# A nanobody against the helical surface of a Sulfurovum protein

A helical protein surface presents greasy side chains, charged groups and the exposed backbone of its turns close together. A binder has to cover the nonpolar parts while compensating the polar ones for the water they lose. Here that problem is posed by a protein annotated as a beta-lactamase from an unclassified Sulfurovum, possibly a single domain of it, and the binder is a nanobody. All structures and binding outcomes below are computed predictions, not experimental measurements.

Target sequence: MATLQEAIDAFNNNELELSFKLFHELKSTNDADVLFYIGLHYKEGYGTAVDMDNALYYWKKANNKGSLDAKYRLLEITQTTSQCCKN

Starting nanobody: QVQLQESGGGLVQAGGSLRLSCAASGSVSSIDIMGWYRQAPGKEREFVAAINSGGKPIYADSVKGRFTISRDNAKNTVYLQMNSLKPEDTAVYYCAVVLERSSYREYWGQGTQVTVSS

Here is the predicted structure of the unmutated complex.
Amino acid sequence: MATLQEAIDAFNNNELELSFKLFHELKSTNDADVLFYIGLHYKEGYGTAVDMDNALYYWKKANNKGSLDAKYRLLEITQTTSQCCKN
Amino acid sequence: QVQLQESGGGLVQAGGSLRLSCAASGSVSSIDIMGWYRQAPGKEREFVAAINSGGKPIYADSVKGRFTISRDNAKNTVYLQMNSLKPEDTAVYYCAVVLERSSYREYWGQGTQVTVSS
């Protein structure tokens, strides 16, 4: 089983396919940092195709576990969509 | 390792003001987001405010217009100016930081008590 540090090291070394795989192996821990990084990979297309639905899903889970980063990014998105009528 | 030191909590009458500070030290090569959460007894921890490295703040609706968040990047310190305090602001206030890029790791302080008497 991967460690959180191994997954972060892969991300920082720009080994994005490996990074995505390692963070997904850690998903069952429900660690807020792991969930945030999975969302980030989906948001930016790091090691996977861009998938905004999964990005929001994982960021919402990370926020429920206390991720400040996820909270910040969700509020940025929510404030933009709340300000403008959804089409 | 990052150490967070909160200060500025205490007892204040409703309508009063307090200023919280939180200094980050240790392996603080770059901090992306600094922020504050609070937790009242018997309630879930709730978001209060956060500010990114560029100085852009966001606030919970319940504190907008009363609280002001700011940061001093040179000191790795975040401040929360709390004005027009209400009894429902009574909580333990927790400082939190998110390190940039090299490790999106979050660090939390021990908390500082704020008590607003009616």

Residues are numbered sequentially along each chain, not by an antibody scheme. Each candidate alters the template, meaning the best nanobody so far. The first template is the starting design, which has no reliably predicted position on the target.

## The CDR2 and CDR3 loops

A50M, which lengthens a small side chain in the binder's CDR2, is disfavored by the calculation. Neither version is placed on the target with confidence, so no contact explains why methionine does worse than alanine.

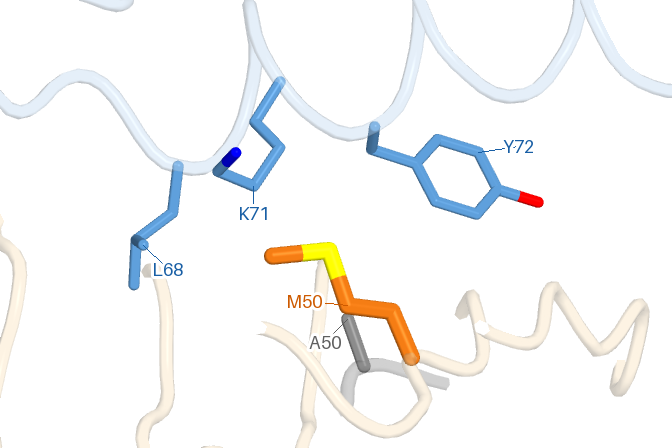
The A50M change, with the old side chain in gray, the new one in orange and target residues L68, K71 and Y72 in blue. Only one of the repeated predictions is pictured each time, with dashes for its possible hydrogen bonds; the text goes by what most predictions agree on, which may be fewer bonds.

R101P and S103R, made together in CDR3, are predicted to be neutral. The pair moves an arginine along the loop and introduces a proline, which restricts the backbone. The binding mode remains uncertain, and neither change is kept.

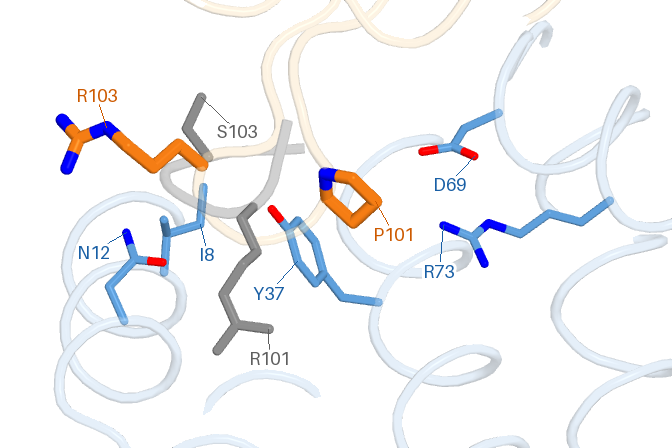
R101P and S103R, with target residues I8, N12, Y37, D69 and R73.

With E106W, further along CDR3, predicted affinity decreases. A large aromatic ring replaces a negative charge, but there is still no dependable complex from which to read a cause.

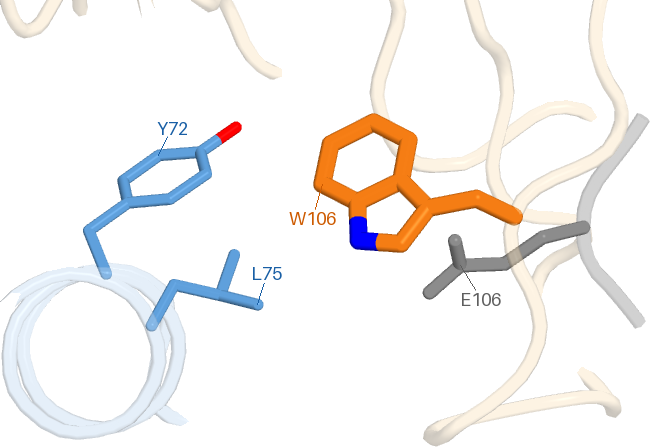
E106W near target Y72 and L75, with the old binder laid onto the new pose.

E100R, a charge reversal in CDR3, is expected to help, and this candidate becomes the template. The nanobody now has a defined position, although R100 itself makes no persistent contact with the target. The benefit may be indirect, through loop shape or overall charge.

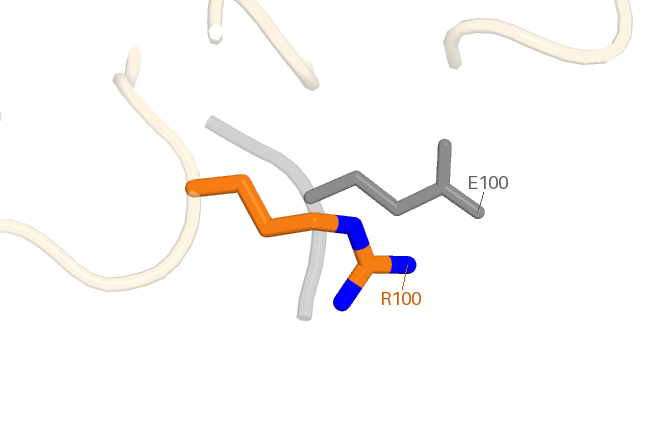
E100R, with no target residue near enough to be drawn.

## Around target Y72 and the turn before L68

Combining N52F and K56M in CDR2 is strongly disfavored by the calculation. In the template, binder N52 lies against target Y72 and hydrogen-bonds to it. Binder K56 makes a backbone hydrogen bond with the same tyrosine, touches target E76 and T80, and forms a salt bridge with E76. With nonpolar side chains at both positions, the complex is no longer reliably placed. This candidate cannot show how the loss divides between them.

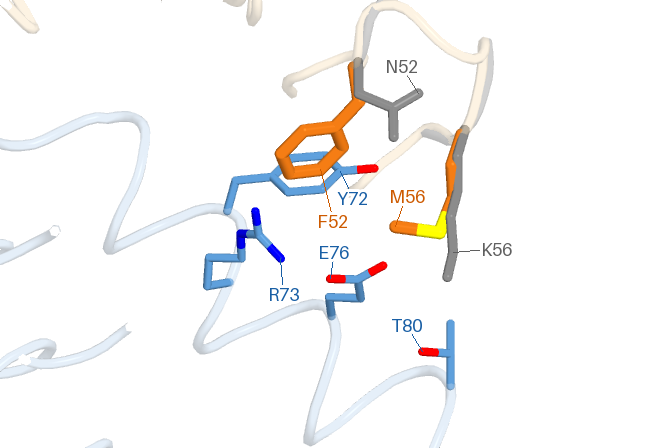
N52F and K56M laid onto the earlier design's pose, with target Y72, R73, E76 and T80.

Combining K56W in CDR2 with E106Q in CDR3 is expected to enhance affinity greatly, and both changes are carried forward. W56 gives up the salt bridge but keeps the backbone hydrogen bond with target Y72, and its broad ring covers target Y72, L75 and Q79. At binder position 106, glutamate places a negative charge near target D33. Glutamine is similar in size but neutral, retains the hydrogen bond to the backbone of target L68, and adds one to the backbone of G66 and a backbone hydrogen bond with D33.

The surroundings adjust too. The binder's framework Y37 now meets target G66 and bonds to its backbone, and binder A50 reaches target L68. Binder F47 and I58 lose touch with target L75 and E76 respectively, and a hydrogen bond from binder N52 to target Y72 is lost. Better nonpolar coverage and relief of repulsion are both plausible causes, which this pair does not separate.

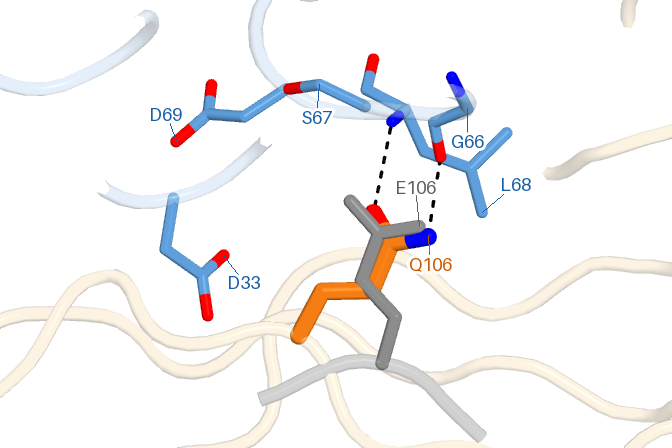
E106Q, with target D33, G66, S67, L68 and D69.

P57R in CDR2 is predicted to be beneficial and joins the template. The proline only grazes target Y72, the arginine finds no lasting partner, and the contact of binder A50 with target L68 disappears. These contacts do not account for the gain, though releasing proline's constraint on the backbone might.

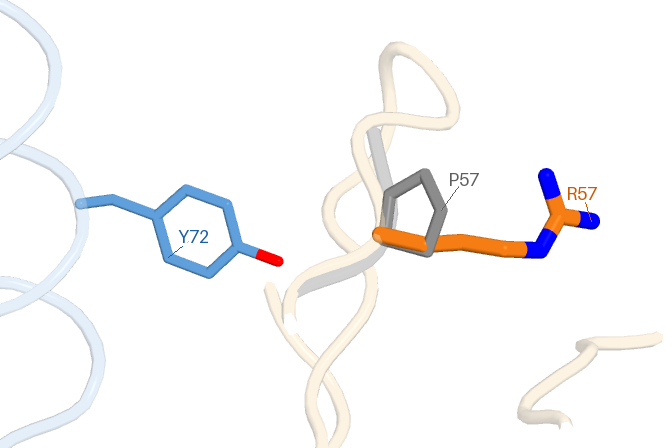
P57R, shown with target Y72.

## CDR3 beside target D33

When Q106E restores the original glutamate, predicted affinity decreases, so glutamine stays. E106 keeps the backbone hydrogen bonds with target D33 and L68, but loses the one to G66 and again brings a carboxylate close to D33. This reversal isolates position 106 and shows that glutamine contributes in its own right. Since tryptophan is disfavored here in the starting design, removing the charge is probably not enough: the site seems to suit a modest amide that can donate hydrogen bonds.

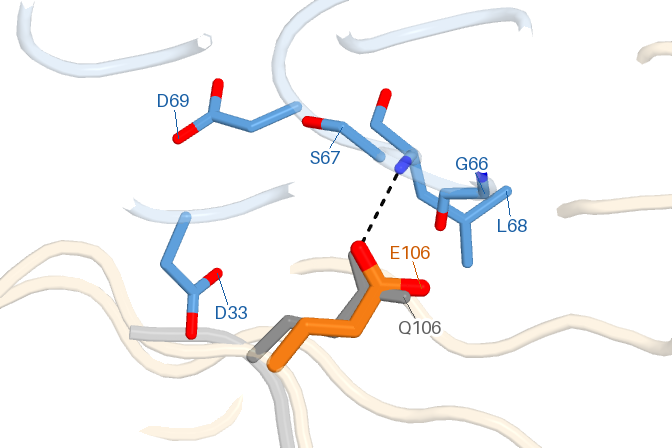
Q106E, with target D33 and the stretch from G66 to D69.

R105Y, at the neighboring position, is expected to reduce affinity sharply. Binder R105 rests against target L4, I8 and D33, and with tyrosine the binding mode becomes uncertain. Arginine plausibly suits this mixed patch because its flexible hydrocarbon stem can meet nonpolar groups while its positive charge complements the nearby aspartate, although no salt bridge is modelled.

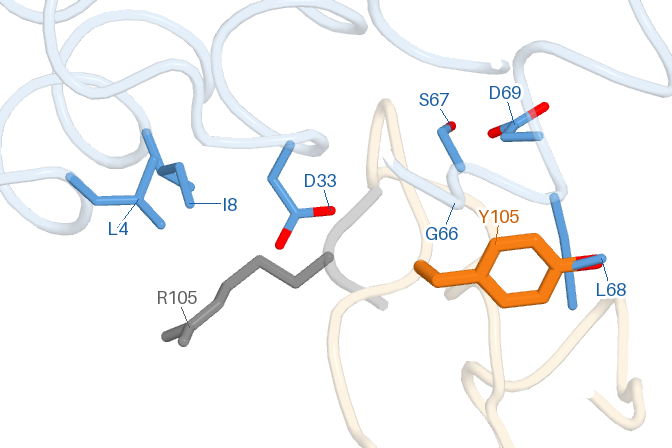
R105Y laid onto the earlier design's pose, with target residues including L4, I8 and D33.

## CDR2 along target K71, Y72 and L75

I58W is predicted to be deleterious. Binder I58 fits against target K71, Y72 and L75, whereas tryptophan leaves K71 and extends to Q83. Binder Q106 gains a contact with target S67, but binder N52 and W56 lose their backbone hydrogen bonds with target Y72, and N52 no longer lies against it. The larger ring appears to gain its reach at the expense of the loop's fit around the tyrosine.

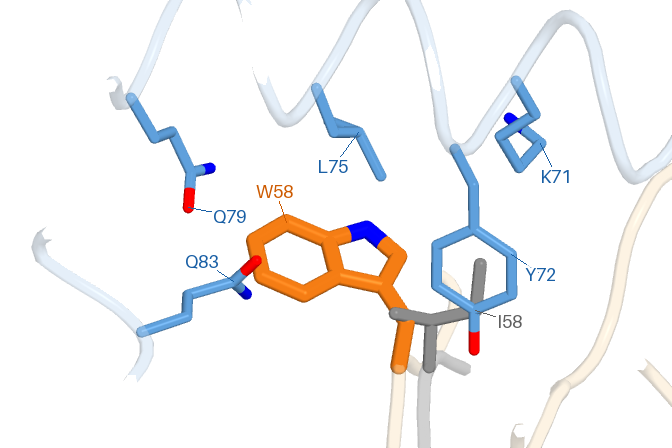
I58W, with target K71, Y72, L75, Q79 and Q83.

I58L leaves predicted affinity about where it is. Leucine touches the same target residues, K71, Y72 and L75, which suggests that an aliphatic side chain of this size matters more than where it branches. The template keeps isoleucine.

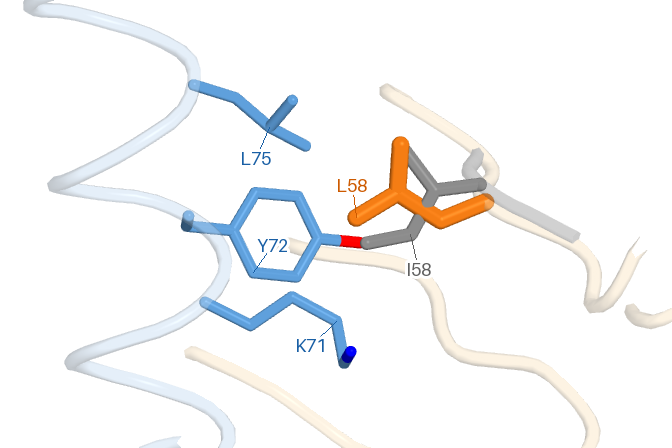
I58L, with target K71, Y72 and L75.

N52F, now made alone, is expected to hurt badly. Phenylalanine still touches target Y72, but the backbone hydrogen bonds linking that tyrosine to binder positions 50, 51 and 52 all vanish, as does its packing with A50. Binder R100 also comes near the like charge of target R73. Aromatic contact seems a poor substitute for the close polar fit that asparagine permits. This change could be enough to explain the earlier result with K56M, whose own effect remains unknown.

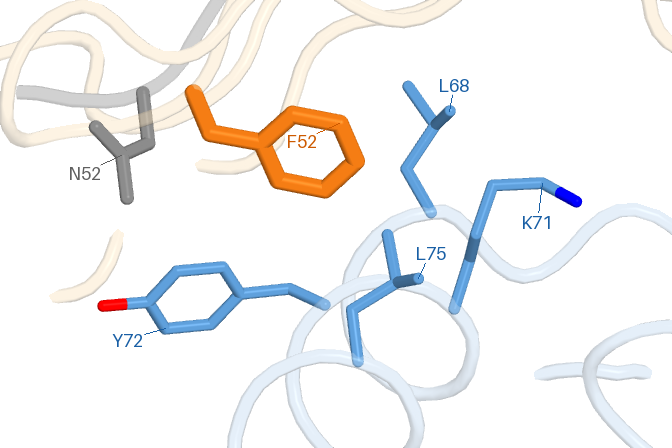
N52F, with target L68, K71, Y72 and L75.

## The target's N-terminal helices and the patch at L68 and D69

The calculation strongly disfavors R105F in CDR3. As with tyrosine, the arginine's contacts with target L4, I8 and D33 give way to a complex that cannot be placed reliably. The tyrosine hydroxyl is therefore unlikely to be the cause. Both replacements remove a positive charge and impose a rigid ring, and either feature may matter.

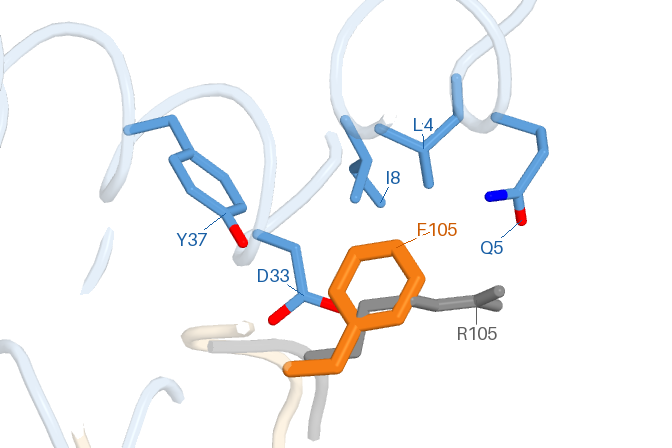
R105F, with target L4, Q5, I8, D33 and Y37.

With I33F in CDR1, predicted affinity decreases steeply. Isoleucine and phenylalanine both lie against target L68, D69 and Y72, so the contacts alone offer no explanation. A larger, flat side chain may simply fit this space less well.

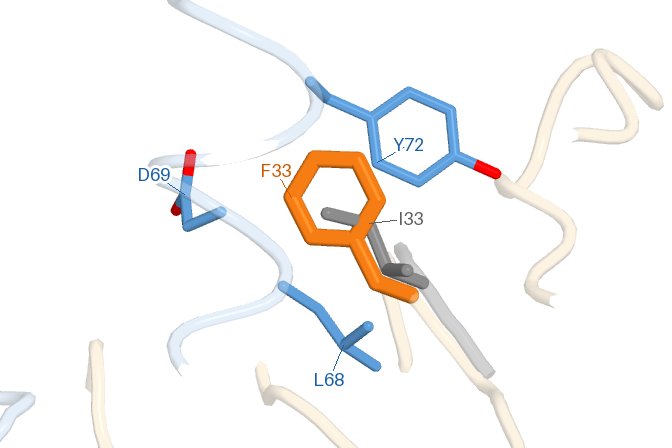
I33F, with target L68, D69 and Y72.

G35H, also in CDR1, is predicted to be highly deleterious. Binder G35 makes only glancing contact with target L68, and with histidine the nanobody loses its defined position. A glycine with so little contact may be valuable because it leaves room for the target.

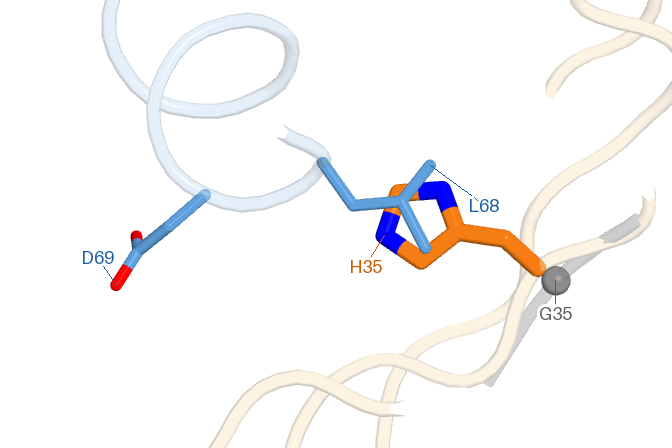
G35H laid onto the earlier design's pose, with target L68 and D69.

V98R and Y104L, paired in CDR3, are expected to reduce affinity greatly. Binder V98 touches target D69, and arginine keeps that contact while adding a salt bridge to D69 and a hydrogen bond to target Y37. Binder Y104 nestles among target F11, F36, Y37 and L40 and makes a backbone hydrogen bond with that Y37, whereas leucine retains only a faint contact with it. Vacating this largely aromatic patch probably costs more than the new polar bonds return, but neither change is tested alone.

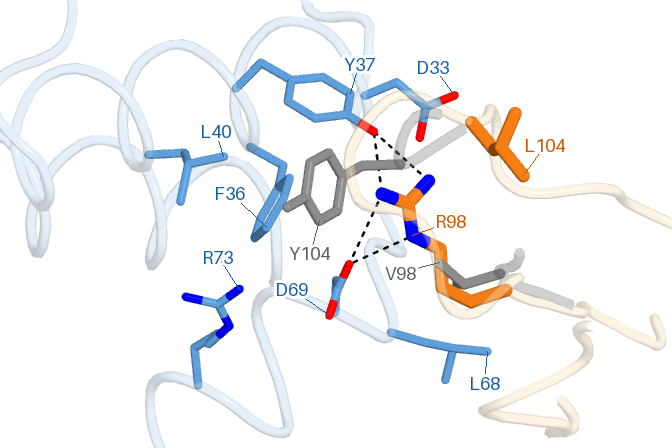
V98R and Y104L, with target residues including F36, Y37, L40 and D69.

G35F in CDR1 is heavily disfavored by the calculation. Phenylalanine reaches target L68 and Y72, and the nanobody shifts. Binder F47 and W108 gain contacts with target L75 and L68 respectively, and binder N52 gains a hydrogen bond to target Y72. In exchange, binder I33 leaves target L68 and D69, and binder Y37 loses its bond to the backbone of target G66. Together with G35H, this suggests that a ring at position 35 displaces a better arrangement, even when it creates new contacts.

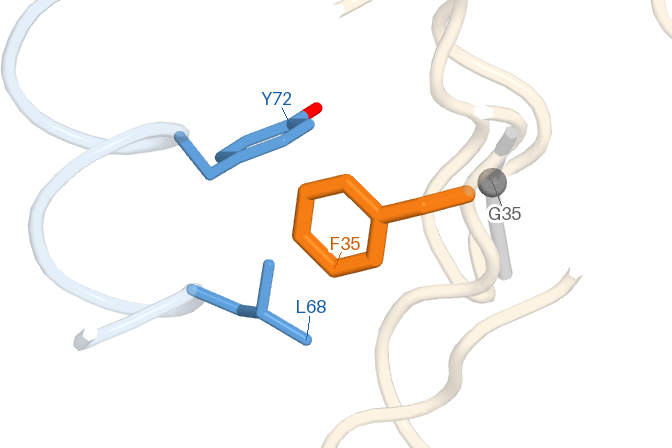
G35F near target L68 and Y72, with the old binder laid onto the new pose.

## The interface as a whole

The best design carries K56W, P57R, E100R and E106Q. Its predicted affinity is far above that of the starting nanobody, and its interface is modelled with confidence.

Final nanobody: QVQLQESGGGLVQAGGSLRLSCAASGSVSSIDIMGWYRQAPGKEREFVAAINSGGWRIYADSVKGRFTISRDNAKNTVYLQMNSLKPEDTAVYYCAVVLRRSSYRQYWGQGTQVTVSS

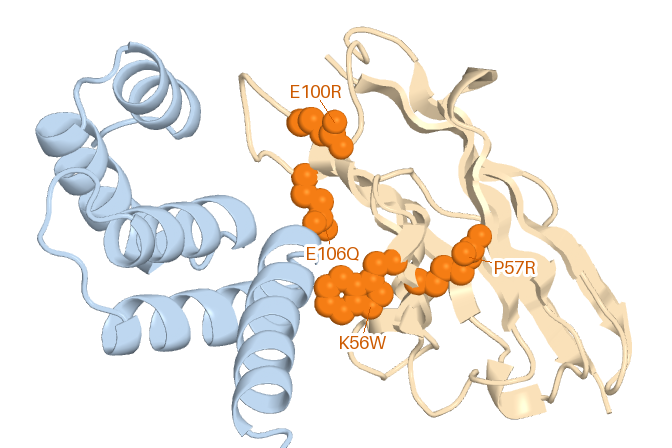
The whole final complex, with the target in pale blue, the binder in pale orange and the side chains that differ from the start as orange spheres.

The predictions favor a binder that wraps CDR2 around target Y72, with backbone hydrogen bonds at binder A50, I51, N52 and W56. They prefer small residues at 50 and 52 and a medium aliphatic one, isoleucine or leucine, at 58. Tryptophan at 56 covers target Y72, L75 and E76 in the final model, although its separate contribution is untested.

Around the target's stretch from K65 to D69, the favored binder has neutral glutamine at 106, isoleucine at 33 and glycine at 35, with V98 against target D69. The binder's framework assists: Y37 and R45 bond to the backbone of target G66 and K65 respectively, while F47 and W108 add packing. Toward the target's N-terminus, the predictions support keeping binder Y104 in the aromatic patch and R105 beside target L4, I8 and D33. Arginines at binder positions 57 and 100 are favored as well, without steady contacts to explain why.

The calculation argues against a negative charge beside target D33, and against the bulky rings tried at binder positions 33, 35, 52, 58, 105 and 106. On this surface, added contact is not expected to help when it disturbs the backbone hydrogen bonds around target Y72 and G66.